The binding site on bacterial phosphoribosylglycinamide formyltransferase poses a mixed chemical problem. It is built largely from loops, which place basic side chains, nonpolar patches and glycine-rich stretches of backbone close together. A binder, here a helical miniprotein of 63 residues, has to accommodate all of these on one surface.

Target sequence: MADLKKLAIFISGRGSNMQSIVNACQSGKIPAEVAIIISNRADAAGLEFAKNKNIPTAVINHKDFPSRATFEDALQQALAPYNVDLICLAGFMRVLTDHFITKWPEKILNIHPSLLPKFKGLHPQRQALEAGESESGCSVHYVVPELDSGPVILQKTVPIEADDTEESLSARILEQEHTAYPEAIRKILS

Starting binder sequence: SLKEKDKEELREFVKSLDLDDDGLDFLFDIIEDLPKFFDPNASLEKIKEQLISIYESRVARAR

Co-folded model of the target and the binder:
Amino acid sequence: MADLKKLAIFISGRGSNMQSIVNACQSGKIPAEVAIIISNRADAAGLEFAKNKNIPTAVINHKDFPSRATFEDALQQALAPYNVDLICLAGFMRVLTDHFITKWPEKILNIHPSLLPKFKGLHPQRQALEAGESESGCSVHYVVPELDSGPVILQKTVPIEADDTEESLSARILEQEHTAYPEAIRKILS
Amino acid sequence: SLKEKDKEELREFVKSLDLDDDGLDFLFDIIEDLPKFFDPNASLEKIKEQLISIYESRVARAR
Repeated sequence: MADLKKLAIFISGRGSNMQSIVNACQSGKIPAEVAIIISNRADAAGLEFAKNKNIPTAVINHKDFPSRATFEDALQQALAPYNVDLICLAGFMRVLTDHFITKWPEKILNIHPSLLPKFKGLHPQRQALEAGESESGCSVHYVVPELDSGPVILQKTVPIEADDTEESLSARILEQEHTAYPEAIRKILS
Repeated sequence: SLKEKDKEELREFVKSLDLDDDGLDFLFDIIEDLPKFFDPNASLEKIKEQLISIYESRVARAR
């Protein structure tokens, strides 16, 4: 039996993408286990989900540190016991610096709700609707210091329908994110 | 970098948005890293629009 790869997931809130990744690992769709879930907020609803799934959690509040670098050192310390192979960002509200990212080359993932490079850093659903696009989607990518600029691993397209609002399009994209993120991780680990 | 006075104007703009502490800290981090995220020739008005857009996108995924 091959040893499973170890994932860490960073959240700040409910983390619906975190929940999809956990479920995919526990059902065997991803050959990995989620070794730890880290939140910068003690009140993140995703922490209760993690505890119910018997996954170790840590709360590391960025406000307890005098600098971003010392906060990131604390992240590294929390990860060290778990021999983490990949870090997955799932609604994580902190901007990671070069200090952290360079210690994890090609090992930090994020998902963005557009067909990158389109609508990088913008309100992508509003922009797609105003541009009259026929499709939108989501992109799983590696994290680099520039926002939403790392190499794309996988994209999923979503049709834009004539009566879509920002809300209905966003919901349709989010459902695809829950499929896309686990699939991208499986692709990397295969 | 855009000048330090530009960053201070952007911080004052962000403070005016009535964000929660996480949103405020997130955008302050973006402003601190300004050259990495924005065209050095972009106007401050363009950067303000982009800051709002970045925040709204990230909050949607945090919830």

All structures and outcomes described here are computed, and none has been tested by experiment.

## Variant 1: Gln50Arg and Ala62Met

Gln50Arg with Ala62Met is expected to strengthen the complex relative to the starting design. Near the end of the binder's third helix, Met62 keeps alanine's contacts with target Gly91 and Met93 and also reaches Ser12 and Gly13. Its backbone now hydrogen-bonds to target Gly15 as well as Arg14. Arg50 rests against target Leu122, as the glutamine did. Better filling of the space beside the glycine-rich loop is a plausible cause, although neither substitution is tested alone. This variant becomes the working design.

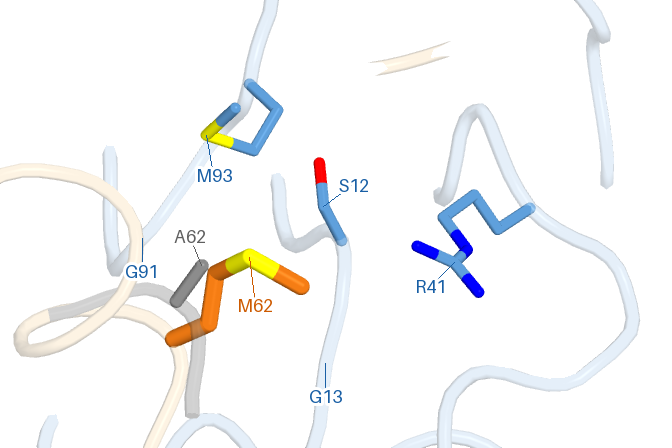
Ala62Met, with the old side chain in gray, the new one in orange, and target Ser12, Gly13, Arg41, Gly91 and Met93 in blue. Each close-up shows one of several predicted models, with close polar atoms joined by dashes; a bond that most other predictions lack is treated as absent in the text.

## Variant 2: Ile54Val and Tyr55Leu

The binder bearing Ile54Val and Tyr55Leu is predicted to hold the target less well than the working design. Both third-helix side chains shrink. Position 54 trades target Gly121 for Leu122, and Leu55 only grazes target Met93, against which the tyrosine lay. Looser packing may account for the decline, and the pair is not kept.

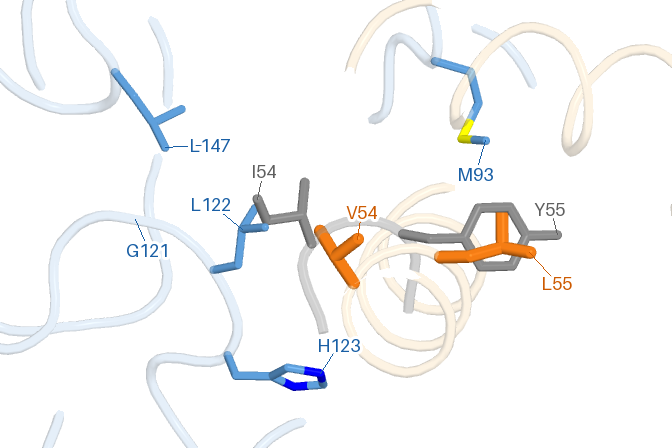
Ile54Val and Tyr55Leu beside target Met93, Gly121, Leu122, His123 and Leu147.

## Variant 3: Val59Leu and Arg63Tyr

Following Val59Leu and Arg63Tyr, modelled affinity falls below that of the working design. Leu59, although larger than valine, nearly loses contact with target Met93. At the binder's C-terminus, Tyr63 forms backbone hydrogen bonds with target Arg14 and Ser16, but arginine's backbone-to-backbone pairing with Ser16 is gone. Either change could be responsible, and neither is retained.

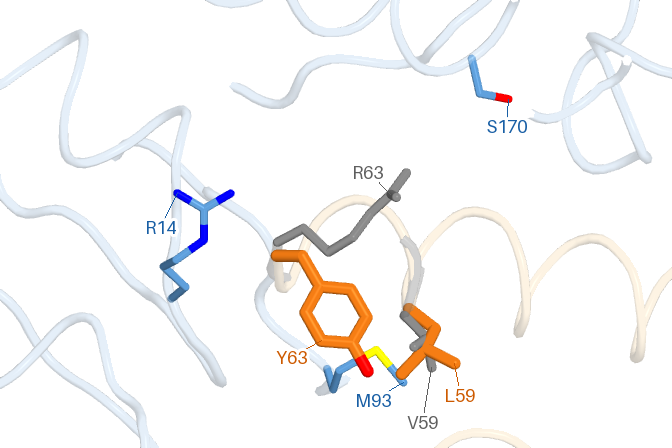
Arg63Tyr and Val59Leu with target Arg14, Met93 and Ser170.

## Variant 4: Phe28Glu and Asp29Glu

Phe28Glu with Asp29Glu is expected to weaken the complex greatly. In the binder's second helix, Asp29 forms salt bridges with target Arg68 and Arg94. The longer Glu29 keeps the Arg94 bridge and gains a hydrogen bond to the backbone of target Val95, but no longer pairs with Arg68, suggesting that reach matters as well as charge. Position 28 has no lasting target contact in either form, though replacing its aromatic ring with a charge could disturb the binder's fold. The working design stands.

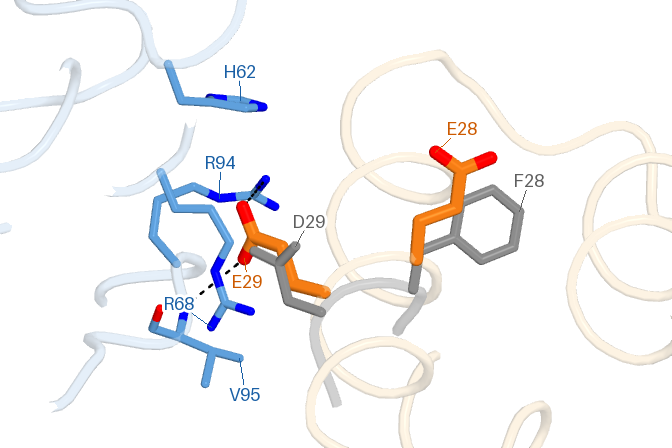
Asp29Glu and Phe28Glu with target His62, Arg68, Arg94 and Val95.

## Variant 5: Phe26Tyr and Arg63Lys

With Phe26Tyr and Arg63Lys, the binder is predicted to attach less firmly than the working design. Tyr26 meets target Met93, Arg94 and Val95 just as phenylalanine does, and the new lysine preserves the backbone bonds to target Ser16. Elsewhere, binder Asp21 and Ile54 part from target Lys63 and Gly121, respectively. The contacts at the substituted positions do not explain the result, and the variant is set aside.

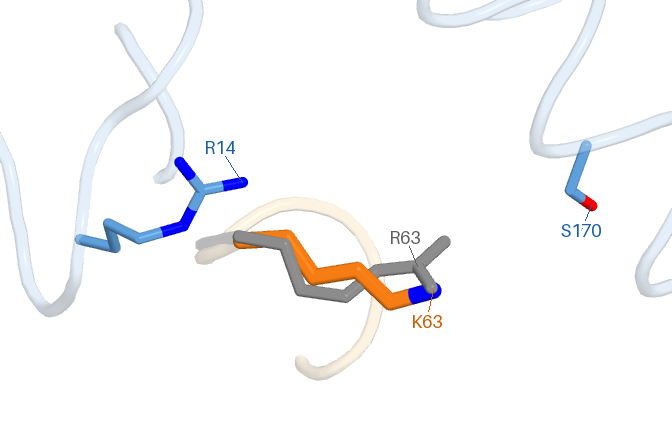
Arg63Lys with target Arg14 and Ser170.

## Variant 6: Phe37Trp and Ile54Asp

After Phe37Trp and Ile54Asp, computed affinity stays about level with the working design. Trp37 remains on target Leu147 while exchanging Val95 for Glu146, and position 54 moves from target Gly121 to Leu147. Binder Lys36 loses its salt bridge with target Asp98. Both positions may be tolerant, or the effects may cancel. The substitutions are not carried forward.

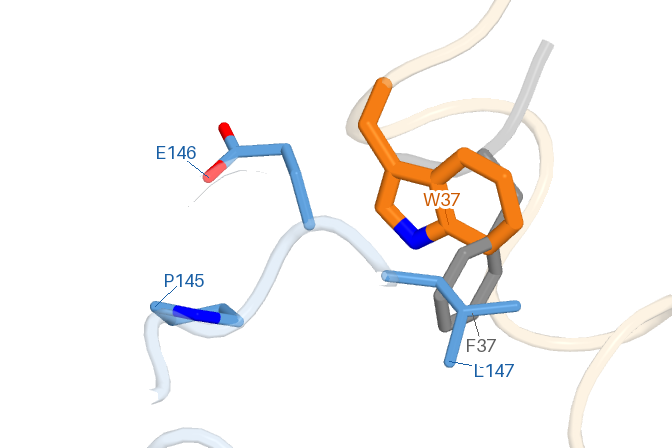
Phe37Trp with target Pro145, Glu146 and Leu147, the old binder overlaid on the new pose.

## Variant 7: Asp20Gln and Asp25Leu

Asp20Gln with Asp25Leu is expected to give a much weaker complex. In the loop before the binder's second helix, Gln20 gives up aspartate's salt bridge with target Arg41. Leu25 still touches target His62 but cannot supply the hydrogen bond that Asp25 makes. Removing carboxylates opposite this basic surface is the likely cost, and new contacts elsewhere do not offset it. Both aspartates stay.

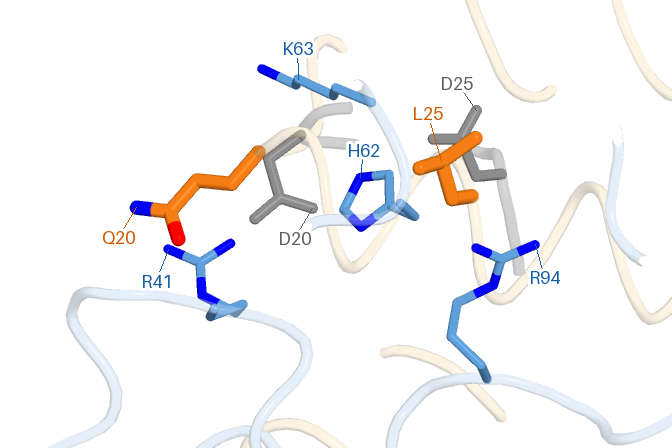
Asp25Leu and Asp20Gln with target Arg41, His62, Lys63 and Arg94.

## Variant 8: Asp33Asn and Ala42Leu

The binder carrying Asp33Asn and Ala42Leu is predicted to bind less well than the working design. Asparagine has nearly the shape of aspartate without its charge, and the salt bridge to target Arg68 fades to a marginal contact. Binder loop position 42 makes no persistent target contact before or after. The lost ion pair is the simpler explanation, though an effect of Leu42 is not excluded. The pair is dropped.

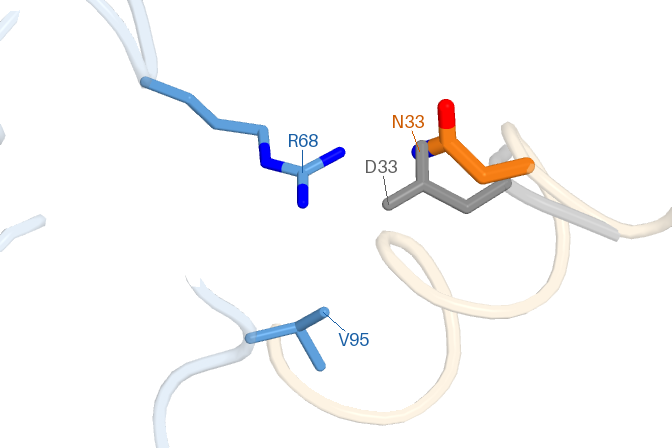
Asp33Asn with target Arg68 and Val95.

## Variant 9: Asp25Glu and Arg58Met

Following Asp25Glu and Arg58Met, predicted affinity decreases. Glu25 retains the hydrogen bond to target His62 and adds a salt bridge with Arg94, while binder Asp20 loses its bridge to target Arg41. Met58 lies along target Gly91, Phe92 and Met93 but cannot donate arginine's hydrogen bond to the Phe92 backbone. The new contacts apparently fail to replace the lost polar ones, and the working design is unchanged.

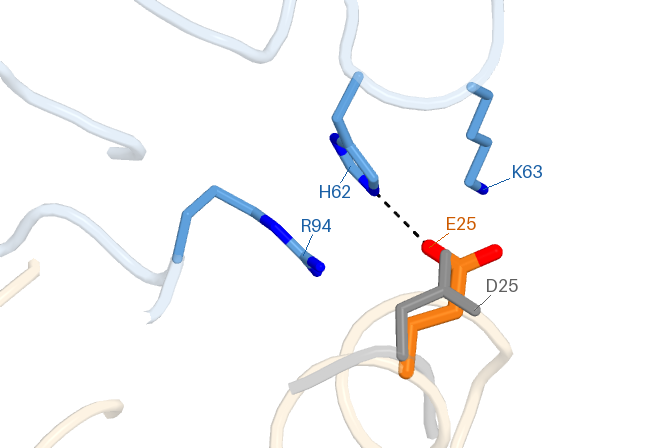
Asp25Glu with target His62, Lys63 and Arg94.

## Variant 10: Glu56Lys and Ser57Asn

Glu56Lys with Ser57Asn is expected to strengthen the complex. Both original residues only skim the target, whereas Lys56 settles against target His123 and Asn57 against Pro113. Neighbouring binder Arg58 also gains a hydrogen bond to the backbone of target Arg94. The longer side chains may seat this part of the third helix more closely. Both enter the working design.

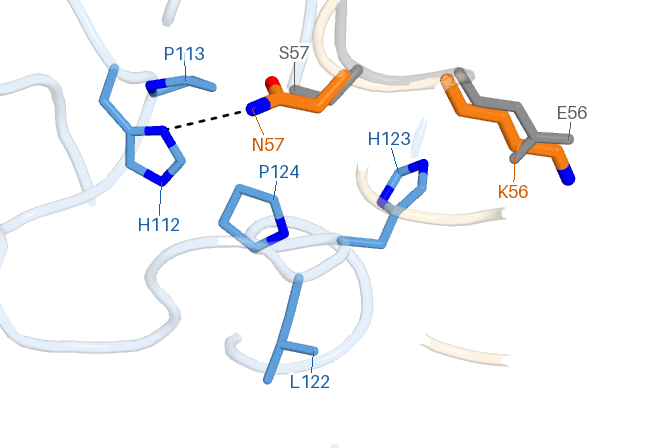
Ser57Asn and Glu56Lys with target His112, Pro113, Leu122, His123 and Pro124.

## Variant 11: Ala60His and Arg61Thr

The binder bearing Ala60His and Arg61Thr is predicted to grip the target better than the working design. Ala60 has no stable contact, but His60 fits against target Pro113, Ser170, Ile173 and Leu174 and hydrogen-bonds to Glu177. Thr61 surrenders arginine's salt bridge with that glutamate and touches target Gly91 instead. The substitutions may cooperate, with the smaller threonine making room for a ring that offers both packing and a polar bond. Both are carried forward, although binder Tyr55 and Val59 lose contact with target Met93.

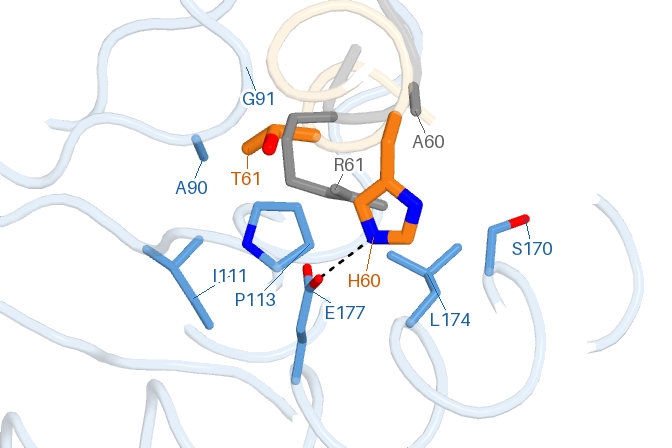
Arg61Thr and Ala60His with target Gly91, Pro113, Ser170, Leu174 and Glu177.

## Variant 12: Asp29Glu and Asp33Asn

After Asp29Glu and Asp33Asn, computed affinity drops far below that of the working design. No reliable bound arrangement emerges, so the new contacts cannot be described. Both aspartates pair with target Arg68, and Asp29 also with Arg94. Together with variants 4 and 8, this suggests that ion pairing around Arg68 anchors the binder. The variant is discarded.

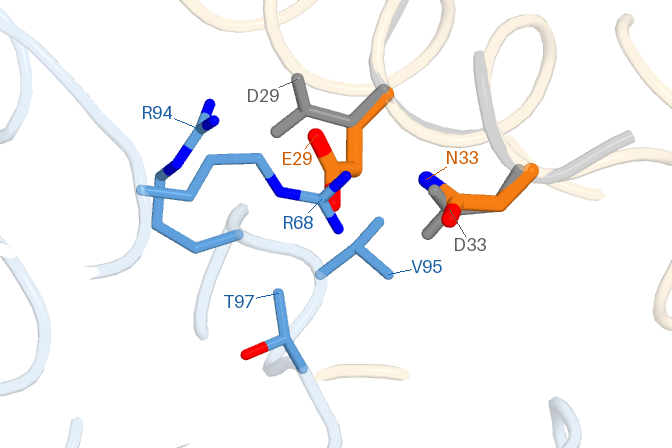
Asp29Glu and Asp33Asn overlaid on the earlier design's pose, with target Arg68, Arg94, Val95 and Thr97.

## Variant 13: Ser53Ala and Met62Gln

Ser53Ala with Met62Gln is expected to weaken the complex. Binder position 53 is peripheral in both forms. Gln62 keeps the backbone bonds to target Arg14 and Gly15 and the contact with Met93, but exchanges Ser12 and Gly91 for Gly13. Binder Arg58 also loses its bond to the target Arg94 backbone. A preference for a long nonpolar side chain at 62 would fit this result and variant 1, though neither isolates it. The working design is retained.

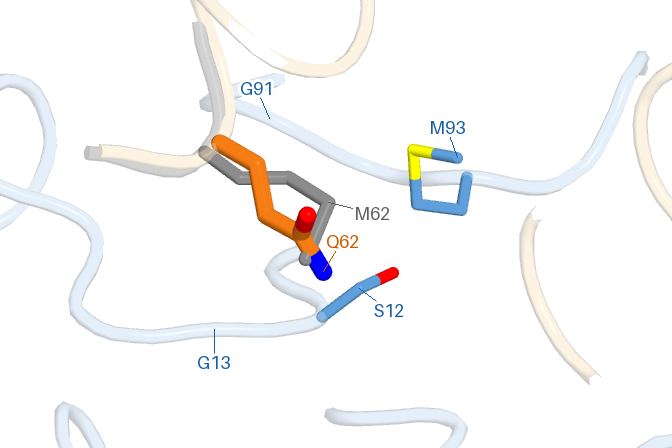
Met62Gln with target Ser12, Gly13, Gly91 and Met93.

## Variant 14: Lys46Gln and Arg63Glu

With Lys46Gln and Arg63Glu, the binder is predicted to hold about as well as the working design. Gln46 makes fuller contact with target Leu122. Glu63 loses arginine's hydrogen bond to target Ser170 and its contact with Leu174, yet preserves the backbone bonds to Ser16. Positive charge at the terminus thus appears dispensable, unless Gln46 compensates. Neither substitution is adopted.

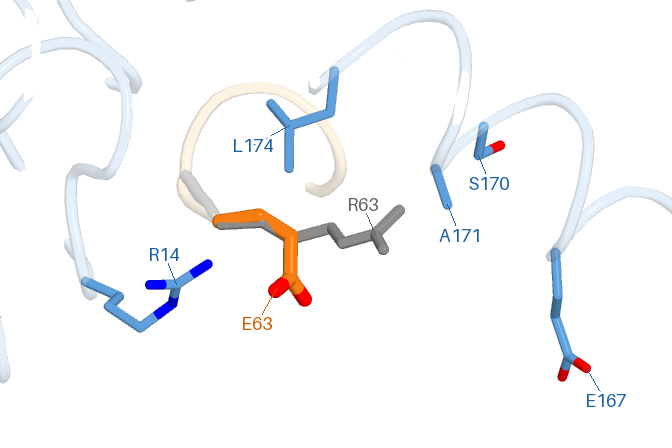
Arg63Glu with target Arg14, Glu167, Ser170, Ala171 and Leu174.

## Variant 15: Glu8Lys and Asp21Glu

Following Glu8Lys and Asp21Glu, modelled affinity is essentially maintained. Position 8, in the binder's first helix, does not engage the target with either charge. The longer Glu21 reaches target Lys63 more fully without forming a salt bridge, and binder His60 slips from target Ile173. These small shifts appear to matter little, and the working design stays as it is.

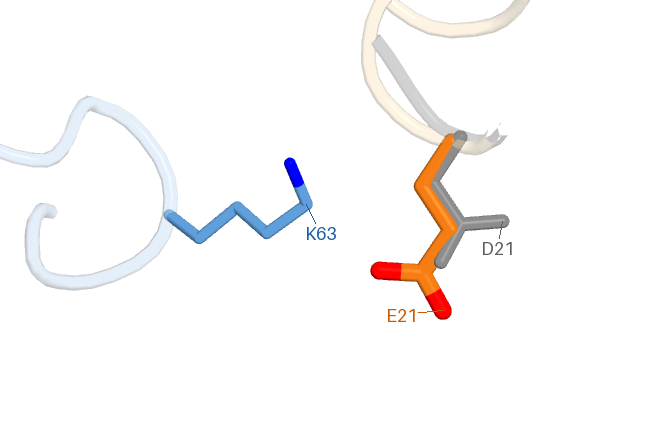
Asp21Glu with target Lys63.

## Variant 16: Lys36Ser and Arg50Leu

Lys36Ser with Arg50Leu is expected to weaken the complex severely. Position 36 only brushes target Glu146 in either form. Arg50 lightly contacts target His123 and Asp148, whereas Leu50 rests on Leu122. Binder Phe37 and His60 lose target Val95 and Ile173, respectively. These contacts do not readily explain so large a decline, but both substitutions remove positive charge near acidic target residues, so longer-range attraction may contribute. The pair is not kept.

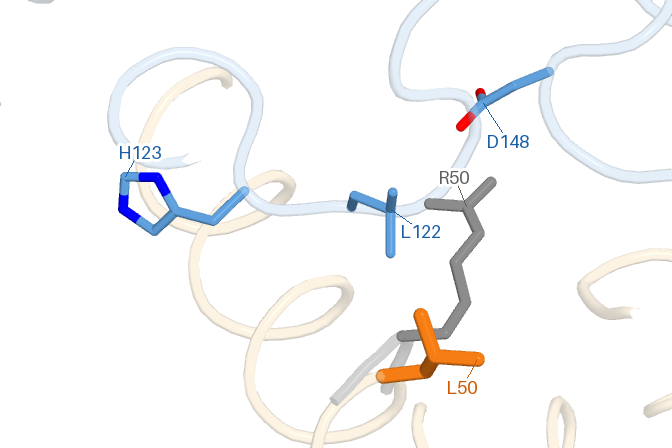
Arg50Leu with target Leu122, His123 and Asp148.

## The resulting design

The best design overall is variant 11, which is predicted to bind far better than the starting design. It carries Gln50Arg, Glu56Lys, Ser57Asn, Ala60His, Arg61Thr and Ala62Met.

Final binder sequence: SLKEKDKEELREFVKSLDLDDDGLDFLFDIIEDLPKFFDPNASLEKIKERLISIYKNRVHTMR

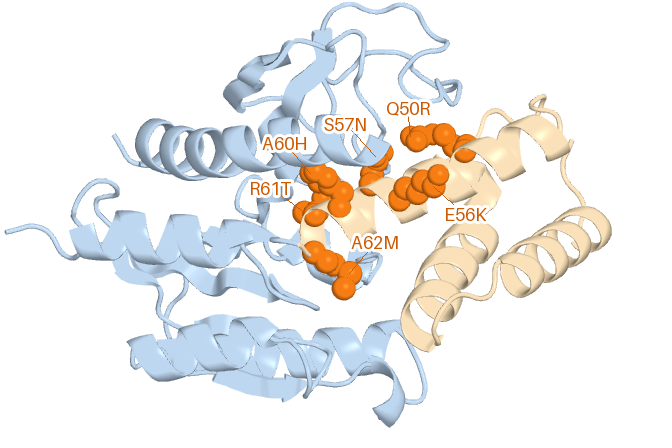
The whole final complex, with the target in pale blue, the binder in pale orange and the side chains that differ from the start as orange spheres.

The predictions favor aspartates in and just before the binder's second helix: Asp20 and Asp22 toward target Arg41, Asp25 toward His62 and Lys63, and Asp29 and Asp33 toward Arg68. Beside them, nonpolar binder residues Phe26, Ile30 and Phe37 cover target Met93, Val95 and Leu147.

On the third helix, they favor Asn57 against target Pro113, a hydrogen-bond donor such as Arg58 for the target backbone at Phe92 and Arg94, and His60 reaching target Glu177 with a small neighbour at 61. A long nonpolar side chain at 62 suits the glycine-rich loop, where the binder's terminal backbone pairs with target Arg14, Gly15 and Ser16.

They disfavor neutralizing binder aspartates 20, 25 and 33, lengthening Asp29, making position 62 polar, and removing the positive charges at 36 and 50 together. Because every variant changes two residues, each single-position preference remains an inference.